# Antibody side chains at the surface of ComFB

The target was competence protein ComFB from Bacilli: MLTNVMENVARRALQNLIERGYDGCTCERCQNDILAIALNHLPPQYSASPAGEVYIKAKMLEDQAAVDVMQELARAMEIVREHKRHA

The starting antibody Fv, numbered sequentially along each chain, was: VH: QITLKESGPTLVKPTQTLTLTCTFSGFSVSSSILLVSWIRQPPGKALEWLALILAADMTFHNPSLKSRLTVTKDTSKNQVVLTMTNMDPVDTATYYCARQNGFFAFDYWGQGTLVTVSS VL: DIQMTQSPSSLSTSVGDRVTITCRASQGISDELAWYQQKPGKAPKLLIYEASTLYSGVASRFSGSGSGTDFTFTISSLQPEDVATYFCQQDYRGPSTFGQGTKLEIK

The predicted pose of the binder on its target:
């Protein structure tokens, strides 16, 4: 199955940050807005196999890329917190 | 090569506010990734995560301590600062700053600084 | 918060022996578990992350396995320099939490 590993990493990282005490809205719409903003600033990382997904994820954890994910998520979370589209 | 070093007082009295500084070498708080946590270890006990700061100045805190903790950065000194209010003897611990390897593991640690809280 | 329970709390064994330490999470954490070594008076040193991935520069005698709630750390052949306390750490959900540690000694 074709998978964008960057999307998976970002979704996991977002959940981690939310549970560490993010004080903005955590509804599905807001989470999707955060992910869209962040992912549009990150290069996609496609894989067609479970082994490829593990390899890409491991390389991202050894490289700057995983930290770039956290930085883009934090930026997106600030934007959505200040400009949410609902109550 | 990335290094971190904690500095601040080694003895504080109950009810006082603790301020600790983490100084970085080998990267800039403004031009490289800043994914840094404060973690403490009471003597003979498990490590306890306290707080996290990212380069976008977004901060996260252990919910059990949130009202007592503030984390800021000082780009002119290439530092991150932890402030913890209303110190108590149970807060006696070695305090570390540590950088996360991506989201999930701490690959660079400062040497730690022991803070004793007593009358 | 997710509780991390290590066993055993201490272990004394001989150079060359296989060492096994376990860590159990109070909830499923997928493979989001790290193992650290800490020598007295020193900061922790990362050995393994993502349950089984060896950190760069770490000796190959160290390994990890498991997923979900049950995780195992292994030293295939104990060396004198491996005397230390070993901790597991989760960062899957909520505040990151750590095991209490396993103190490893040589007989």
């Amino acid at each position: 199955m074709l998978t964008n590993v960057m999307e998976n990493v970002a979704r996991r990282a977002l959940q981690n940050l939310i549970e560490r005490g993010y004080d903005g809205c955590t509804c599905e719409r807001c989470q999707n807005d955060i992910l869209a903003i962040a992912l549009n600033h990150l290069p996609p990382q496609y894989s067609a196999s479970p082994a490829g997904e593990v390899y890409i994820k491991a390389k991202m954890l050894e490289d700057q890329a995983a930290v770039d994910v956290m930085q883009e998520l934090a930026r997106a979370m600030e934007i959505v917190r200040e400009h949410k589209r609902h109550a | 090569q990335i290094t971190l070093k904690e500095s601040g007082p080694t003895l504080v009295k109950p009810t006082q506010t603790l301020t600790l500084t983490c100084t970085f070498s080998g990267f800039s708080v403004s031009s490289s990734i800043l994914l840094v946590s404060w973690i403490r270890q009471p003597p003979g006990k498990a490590l306890e995560w306290l707080a996290l700061i990212l380069a976008a100045d977004m901060t996260f805190h252990n919910p059990s301590l949130k009202s007592r903790l503030t984390v800021t950065k000082d780009t002119s000194k290439n530092q991150v600062v932890l402030t913890m209010t209303n110190m108590d003897p149970v807060d006696t611990a070695t305090y570390y700053c540590a950088r996360q390897n991506g989201f999930f593991a701490f690959d660079y640690w400062g040497q730690g600084t022991l803070v004793t809280v007593s009358s | 918060d997710i509780q991390m329970t290590q066993s055993p709390s201490s272990l004394s064994t001989s150079v060359g022996d296989r060492v096994t330490i376990t860590c159990r999470a109070s909830q499923g954490i997928s493979d989001e578990l790290a193992w650290y070594q800490q020598k007295p008076g020193k900061a922790p040193k990362l050995l393994i992350y993502e349950a089984s991935t060896l950190y760069s520069g770490v000796a190959s005698r160290f390994s990890g396995s498991g997923s979900g709630t049950d995780f195992t750390f292994t030293i295939s052949s104990l060396q004198p320099e491996d005397v230390a306390t070993y901790f597991c750490q989760q960062d899957y959900r909520g505040p990151s939490t750590f095991g209490q540690g396993t103190k490893l000694e040589i007989k």

Every structure and every effect on binding here was computed rather than measured, so take each as an informed guess.

## The heavy chain's first and third loops

We begin with heavy I33P and heavy F103D, made together. Here's the takeaway for this pair: predicted binding deteriorated relative to the starting design, our first reference. Heavy Ile33 had rested against target Gln64 and Val67, and heavy Phe103 against target Val9 and Ala66. The variant could not be placed reliably on the target. Proline may have distorted its loop, or aspartate may have brought a charge to a greasy patch, but the two effects could not be separated.

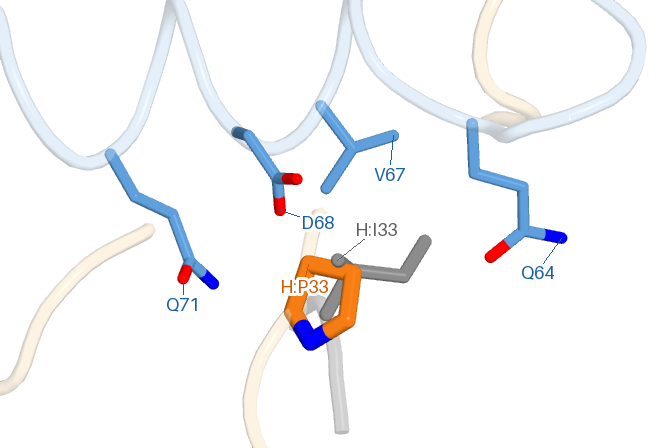
Heavy I33P near target Gln64, Val67 and Gln71, with the old side chain gray, the new one orange and target residues blue. These views use one predicted model apiece and draw its polar contacts as dashes; a bond that most other predictions lack is treated as absent in the text.

Next came the variant with heavy G102A and heavy D107N, and its predicted binding was stronger than that of the reference. Heavy Gly102 had only grazed the target, whereas alanine settled against target Ala66. Heavy Asp107 had lacked a steady partner, and asparagine just brushed target Asp63. The pose shifted too, bringing heavy Leu54 onto target Leu17 and taking heavy Ile33 off target Gln64. Either the added methyl group or the removal of a charge near another acid might have helped. Both swaps were carried forward in the new reference.

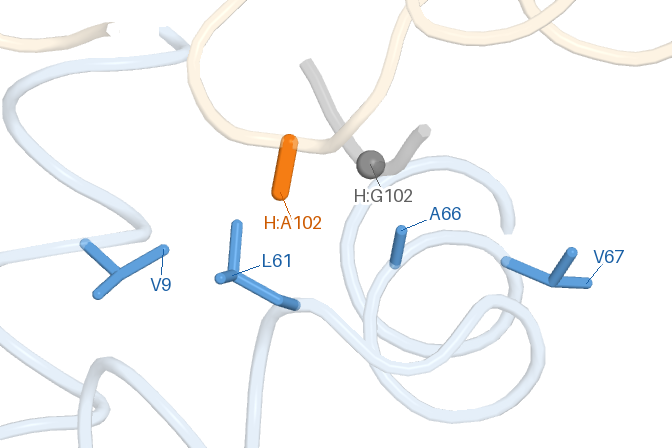
Heavy G102A near target Val9, Leu61, Ala66 and Val67.

With heavy L54W and heavy R99N, modelled binding came out far weaker than for the reference. Heavy Leu54, in the second loop, had nestled among target Leu17, Met70 and Ala74, while heavy Arg99 had formed a salt bridge with target Asp63. No dependable pose emerged afterward. Crowding by tryptophan and loss of the charge pair were both plausible causes.

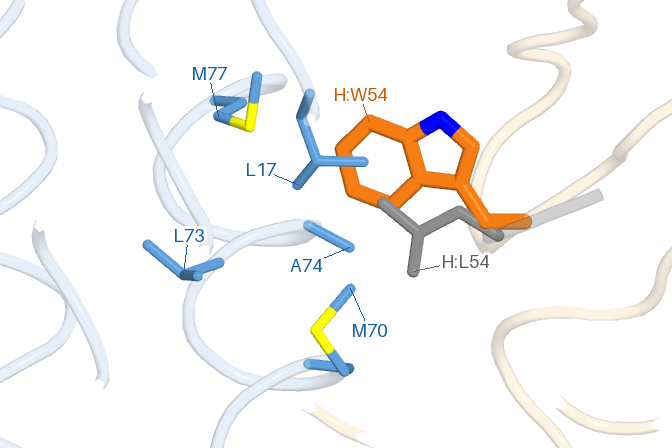
Heavy L54W near target Leu17, Met70, Leu73 and Ala74.

For heavy L34T with heavy A102W, the takeaway was that predicted binding held steady. Heavy Leu34 had touched target Val67 and Gln71, while threonine touched target Met70 instead. Where heavy Ala102 had met target Ala66, tryptophan reached target Met60 and Val69 and hydrogen-bonded to the backbone of that methionine. Losses elsewhere, including the contact of heavy Phe104 with target Leu17, may have offset these additions. Neither swap was kept.

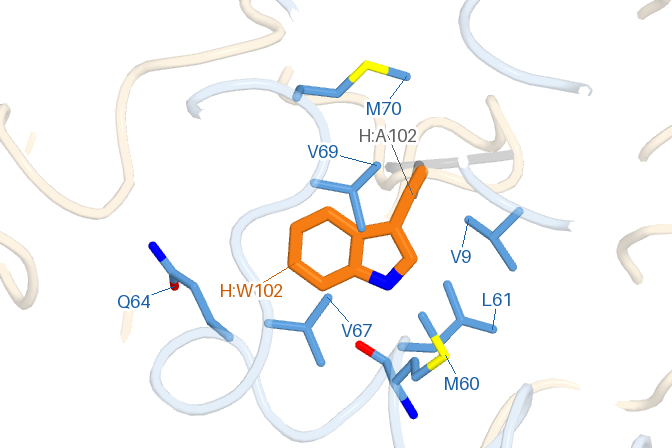
Heavy A102W near target Met60, Leu61, Val69 and Met70.

## Around the heavy chain's second loop

The heavy M58V variant was assessed next, and its computed binding was far weaker than that of the reference. Heavy Met58 had lain against target Tyr22 and Met77, and with valine the antibody's placement became uncertain. Both side chains are hydrophobic, so shape probably mattered. Methionine is long and flexible, while valine branches close to the backbone and has much less reach.

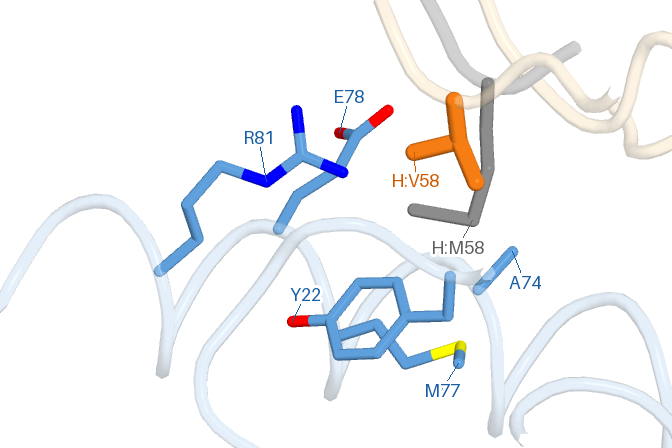
Heavy M58V near target Tyr22, Ala74, Met77 and Glu78.

With heavy F60Y, predicted binding came out far below that of the reference. Heavy Phe60 had fitted against target Leu17, Arg20, Gly21 and Tyr22, where a helix runs into a loop. The variant gave no trustworthy pose. Tyrosine adds only a hydroxyl, which suggested that this spot lacked either the room or a hydrogen-bonding partner for it.

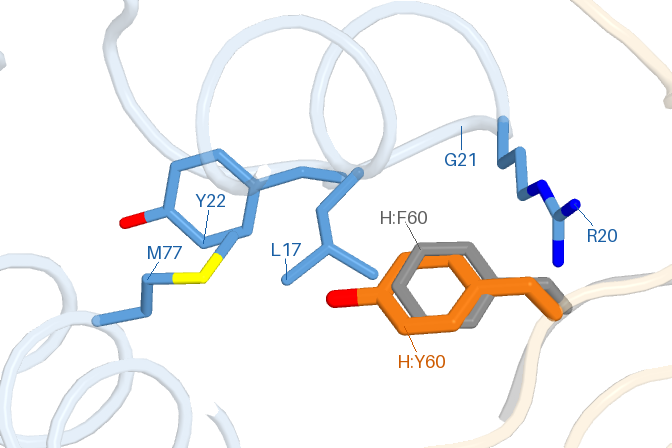
Heavy F60Y near target Leu17, Arg20, Gly21 and Tyr22.

Here's the takeaway for heavy M58V combined with heavy F103W: modelled binding deteriorated sharply. In the reference, heavy Met58 had contacted target Tyr22 and Met77, and heavy Phe103 had contacted target Val9, Lys57 and Leu61. The new complex was too uncertain to read. Because the valine swap had already done comparable harm alone, this variant said little about the tryptophan.

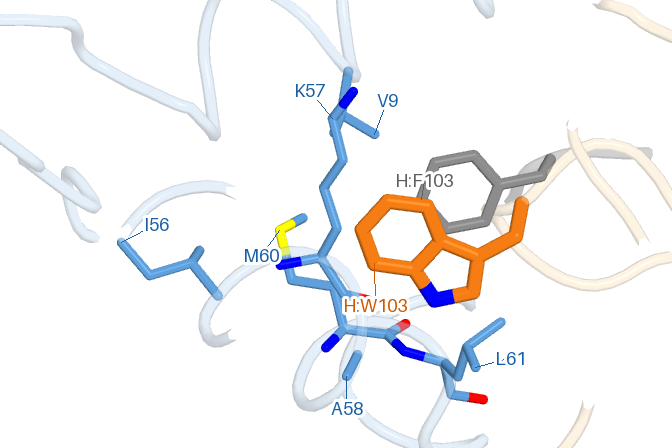
Heavy F103W, laid onto the earlier design's pose, near target Val9, Lys57, Met60 and Leu61.

## The light chain and the neighboring heavy loop

Turning to the light G94K variant, we found its predicted binding far weaker than that of the reference. Light Gly94 had skimmed target Glu19 and Arg20, and no reliable arrangement was found with lysine. A nearby glutamate might seem to invite a positive charge, but the arginine could repel it. The loop may also have needed glycine's small size or backbone freedom.

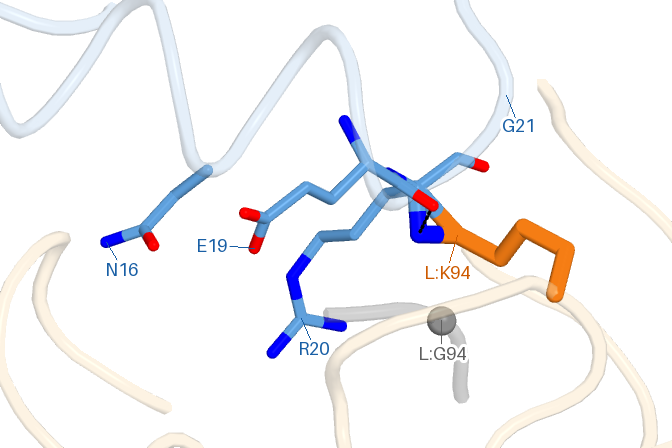
Light G94K near target Asn16, Glu19 and Arg20.

With light D91N, computed binding came out weaker than for the reference. Light Asp91 had made a backbone hydrogen bond to target Asn16 and a salt bridge with target Arg20. Asparagine kept the hydrogen bond but lost the bridge, and heavy Leu52 also came away from that arginine, although heavy Phe104 moved against it. Since aspartate and asparagine are nearly the same shape, the missing charge was the likeliest explanation.

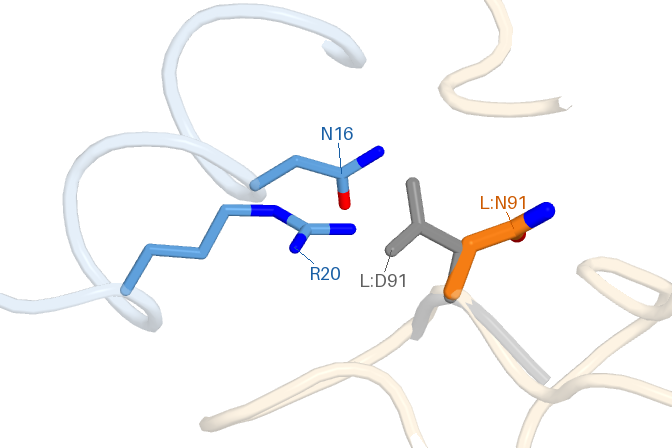
Light D91N near target Asn16 and Arg20.

For heavy F104D with light E50Y, the takeaway was that predicted binding deteriorated. Heavy Phe104 had covered target Ala13, Asn16, Leu17 and Met70, whereas aspartate hardly reached the asparagine. Light Glu50 had paired with target Arg12, whereas tyrosine leaned on target Lys57. The pose shifted, and new hydrogen bonds formed to the backbone of target Ala58 and Leu61. They apparently could not make up for the lost ring, the lost salt bridge, or both.

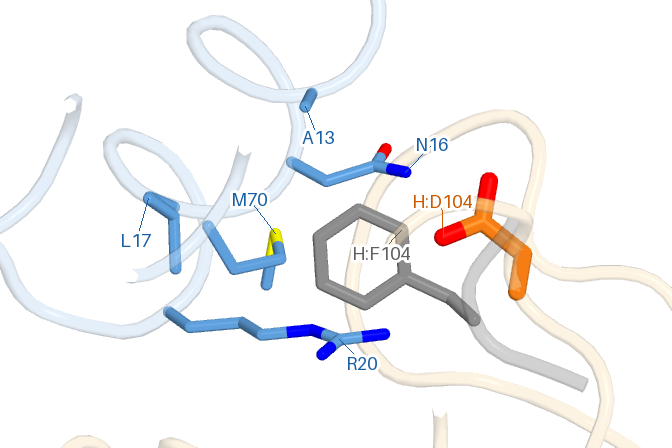
Heavy F104D near target Ala13, Asn16, Leu17 and Met70.

Then came the heavy A102Y variant, whose modelled binding was weaker than that of the reference. Tyrosine kept alanine's contact with target Ala66, added target Val9 and Met60, and hydrogen-bonded to the backbone of target Lys57. Light Glu50 stopped resting against target Arg12, but that had also happened in the variant containing heavy A102W, which held steady. The contacts did not explain this result.

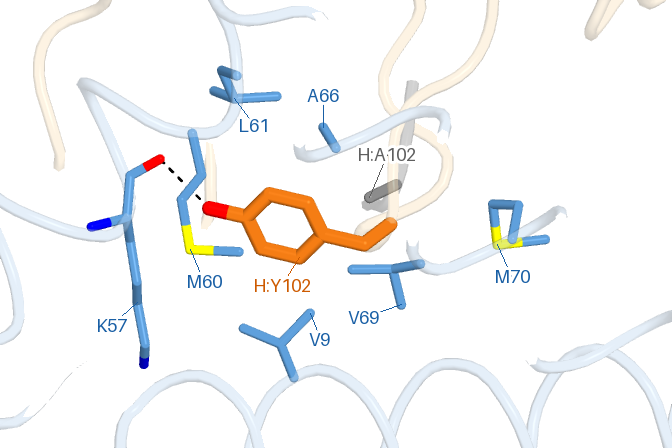
Heavy A102Y near target Val9, Lys57, Met60 and Ala66.

## Along the target's helices

With heavy L35F, predicted binding came out stronger than for the reference. Heavy Leu35 had touched target Met70, and phenylalanine spanned both target Met70 and Gln71. Elsewhere, heavy Arg99 met target Val67, heavy Ala102 met target Val69, and light Ser96 hydrogen-bonded to target Arg20, while light Glu50 eased off target Arg12. The broad ring probably filled the space against this helix more completely. This variant became the reference.

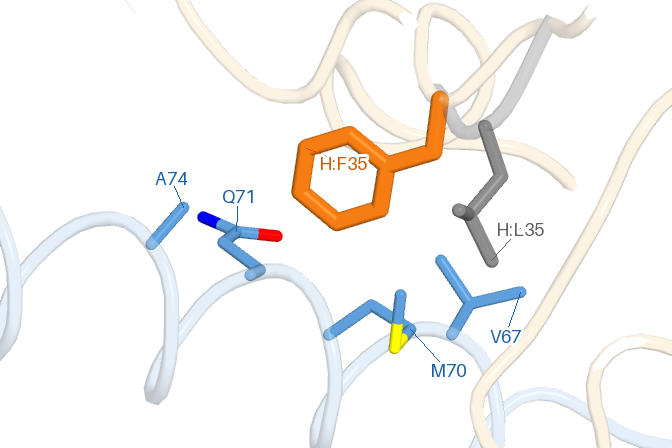
Heavy L35F near target Val67, Met70, Gln71 and Ala74.

Here's the takeaway for heavy F60Q: computed binding deteriorated severely. Heavy Phe60 had still been seated against target Leu17, Arg20, Gly21 and Tyr22, and glutamine left the pose unresolved. Together with the earlier tyrosine swap, this suggested a site that favored a plain nonpolar ring and tolerated polar groups poorly.

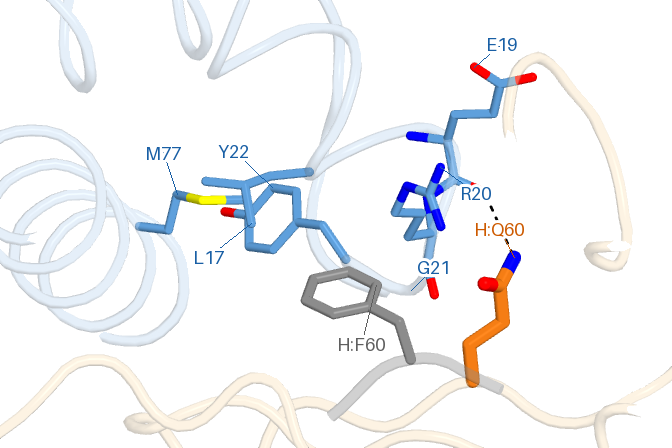
Heavy F60Q near target Leu17, Arg20, Gly21 and Tyr22.

When the light Y92L variant was assessed, its predicted binding was on par with that of the reference. Light Tyr92 had lain along target Arg12 and made a backbone hydrogen bond to it. Leucine merely brushed target Glu19, and light Arg93 lost its salt bridge to that glutamate. These contacts seemed to contribute little on balance, perhaps because water competes well for such charged side chains. The reference kept its tyrosine.

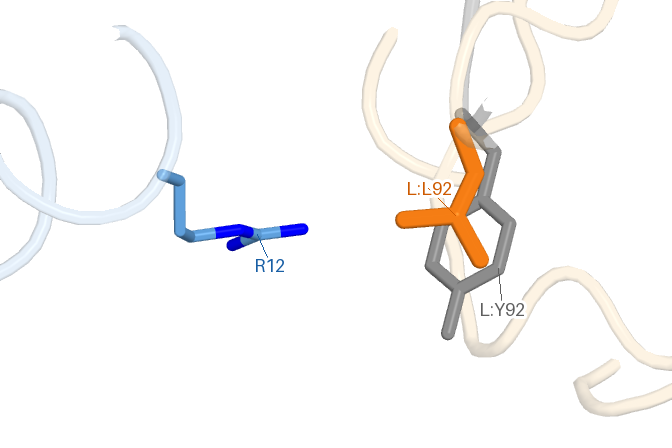
Light Y92L near target Arg12.

With heavy F35R, modelled binding came out far weaker than for the reference. Arginine still touched target Met70 and even formed a salt bridge with target Asp68, but it gave up the ring's contact with target Gln71. Heavy Phe60 also lost target Gly21, and heavy Arg99 lost target Val67. A new charge pair was apparently a poor exchange for a broad hydrophobic face against this helix.

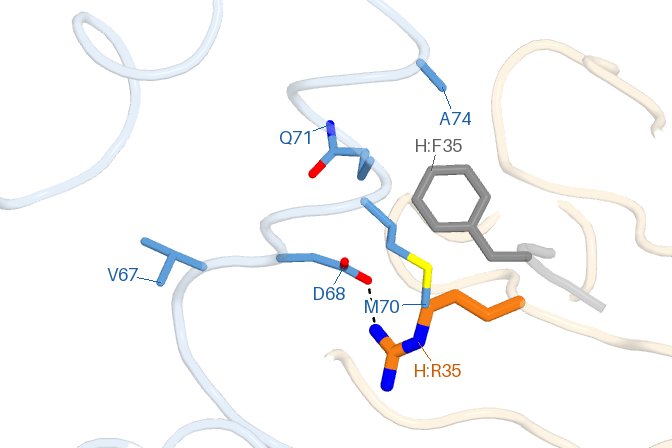
Heavy F35R near target Val67, Asp68, Met70 and Gln71.

For heavy A105I, the takeaway was that predicted binding improved greatly. Heavy Ala105 had made no lasting contact, while isoleucine reached target Leu61. Heavy Ala102 gained a backbone-to-backbone hydrogen bond with target Ala66, heavy Met58 met target Ala74, and light Gly94 gained a backbone hydrogen bond to target Glu19. Light Asp91 lost a hydrogen bond to target Asn16 and its salt bridge with target Arg20, so that bridge was dispensable in this setting. The larger hydrophobic side chain probably filled a gap and helped seat the loop. The swap was kept.

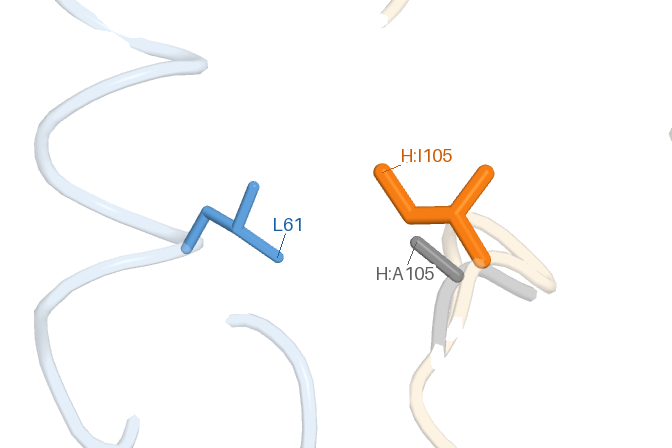
Heavy A105I near target Leu61.

## The interface as a whole

The best design overall carried heavy L35F, G102A, A105I and D107N with an unchanged light chain, and its predicted binding was far stronger than that of the starting design.

Its sequence was: VH: QITLKESGPTLVKPTQTLTLTCTFSGFSVSSSILFVSWIRQPPGKALEWLALILAADMTFHNPSLKSRLTVTKDTSKNQVVLTMTNMDPVDTATYYCARQNAFFIFNYWGQGTLVTVSS VL: DIQMTQSPSSLSTSVGDRVTITCRASQGISDELAWYQQKPGKAPKLLIYEASTLYSGVASRFSGSGSGTDFTFTISSLQPEDVATYFCQQDYRGPSTFGQGTKLEIK

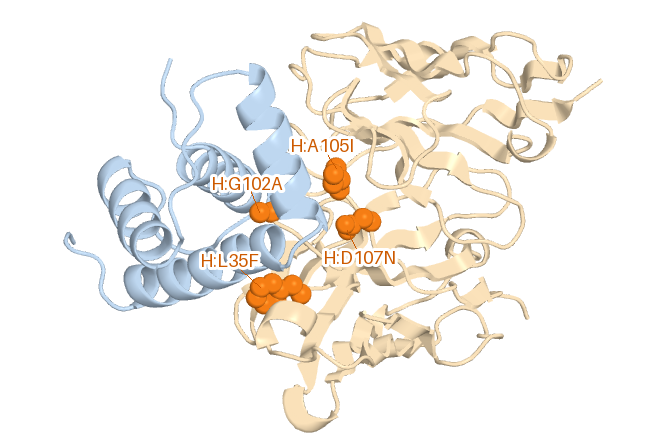
The whole final complex, with the target pale blue, the binder pale orange and side chains that differ from the start as orange spheres.

So what did ComFB want from a binder? The predictions favored a hydrophobic center supplied mainly by the heavy chain. In the confidently modelled final interface, heavy Phe35, Leu54 and Phe104 surrounded target Met70. Heavy Phe60 sat by target Leu17 and Tyr22, the long heavy Met58 reached target Met77, heavy Phe103 covered target Val9, and heavy Ile105 met target Leu61. Single swaps gave the clearest support to phenylalanine at heavy 35 and 60, methionine at heavy 58 and isoleucine at heavy 105. The case for heavy Leu54, Phe103 and Phe104 rested on their contacts and on paired swaps.

Around that center, the predictions favored small residues at heavy 102, where aromatic rings brought no advantage, and at light 94. The light chain supplied polar partners for target Arg12, Asn16, Glu19, Arg20 and Lys57. Aspartate was preferred to asparagine at light 91 when tested, while light 92 tolerated leucine.

The predictions argued against putting charged or polar groups in place of the nonpolar rings, shortening heavy Met58 to valine, or placing lysine at light 94. An extra hydrogen bond or salt bridge was no guarantee of better predicted binding. The gains traceable to single swaps came from modestly larger hydrophobic side chains that extended contact with the target's helices.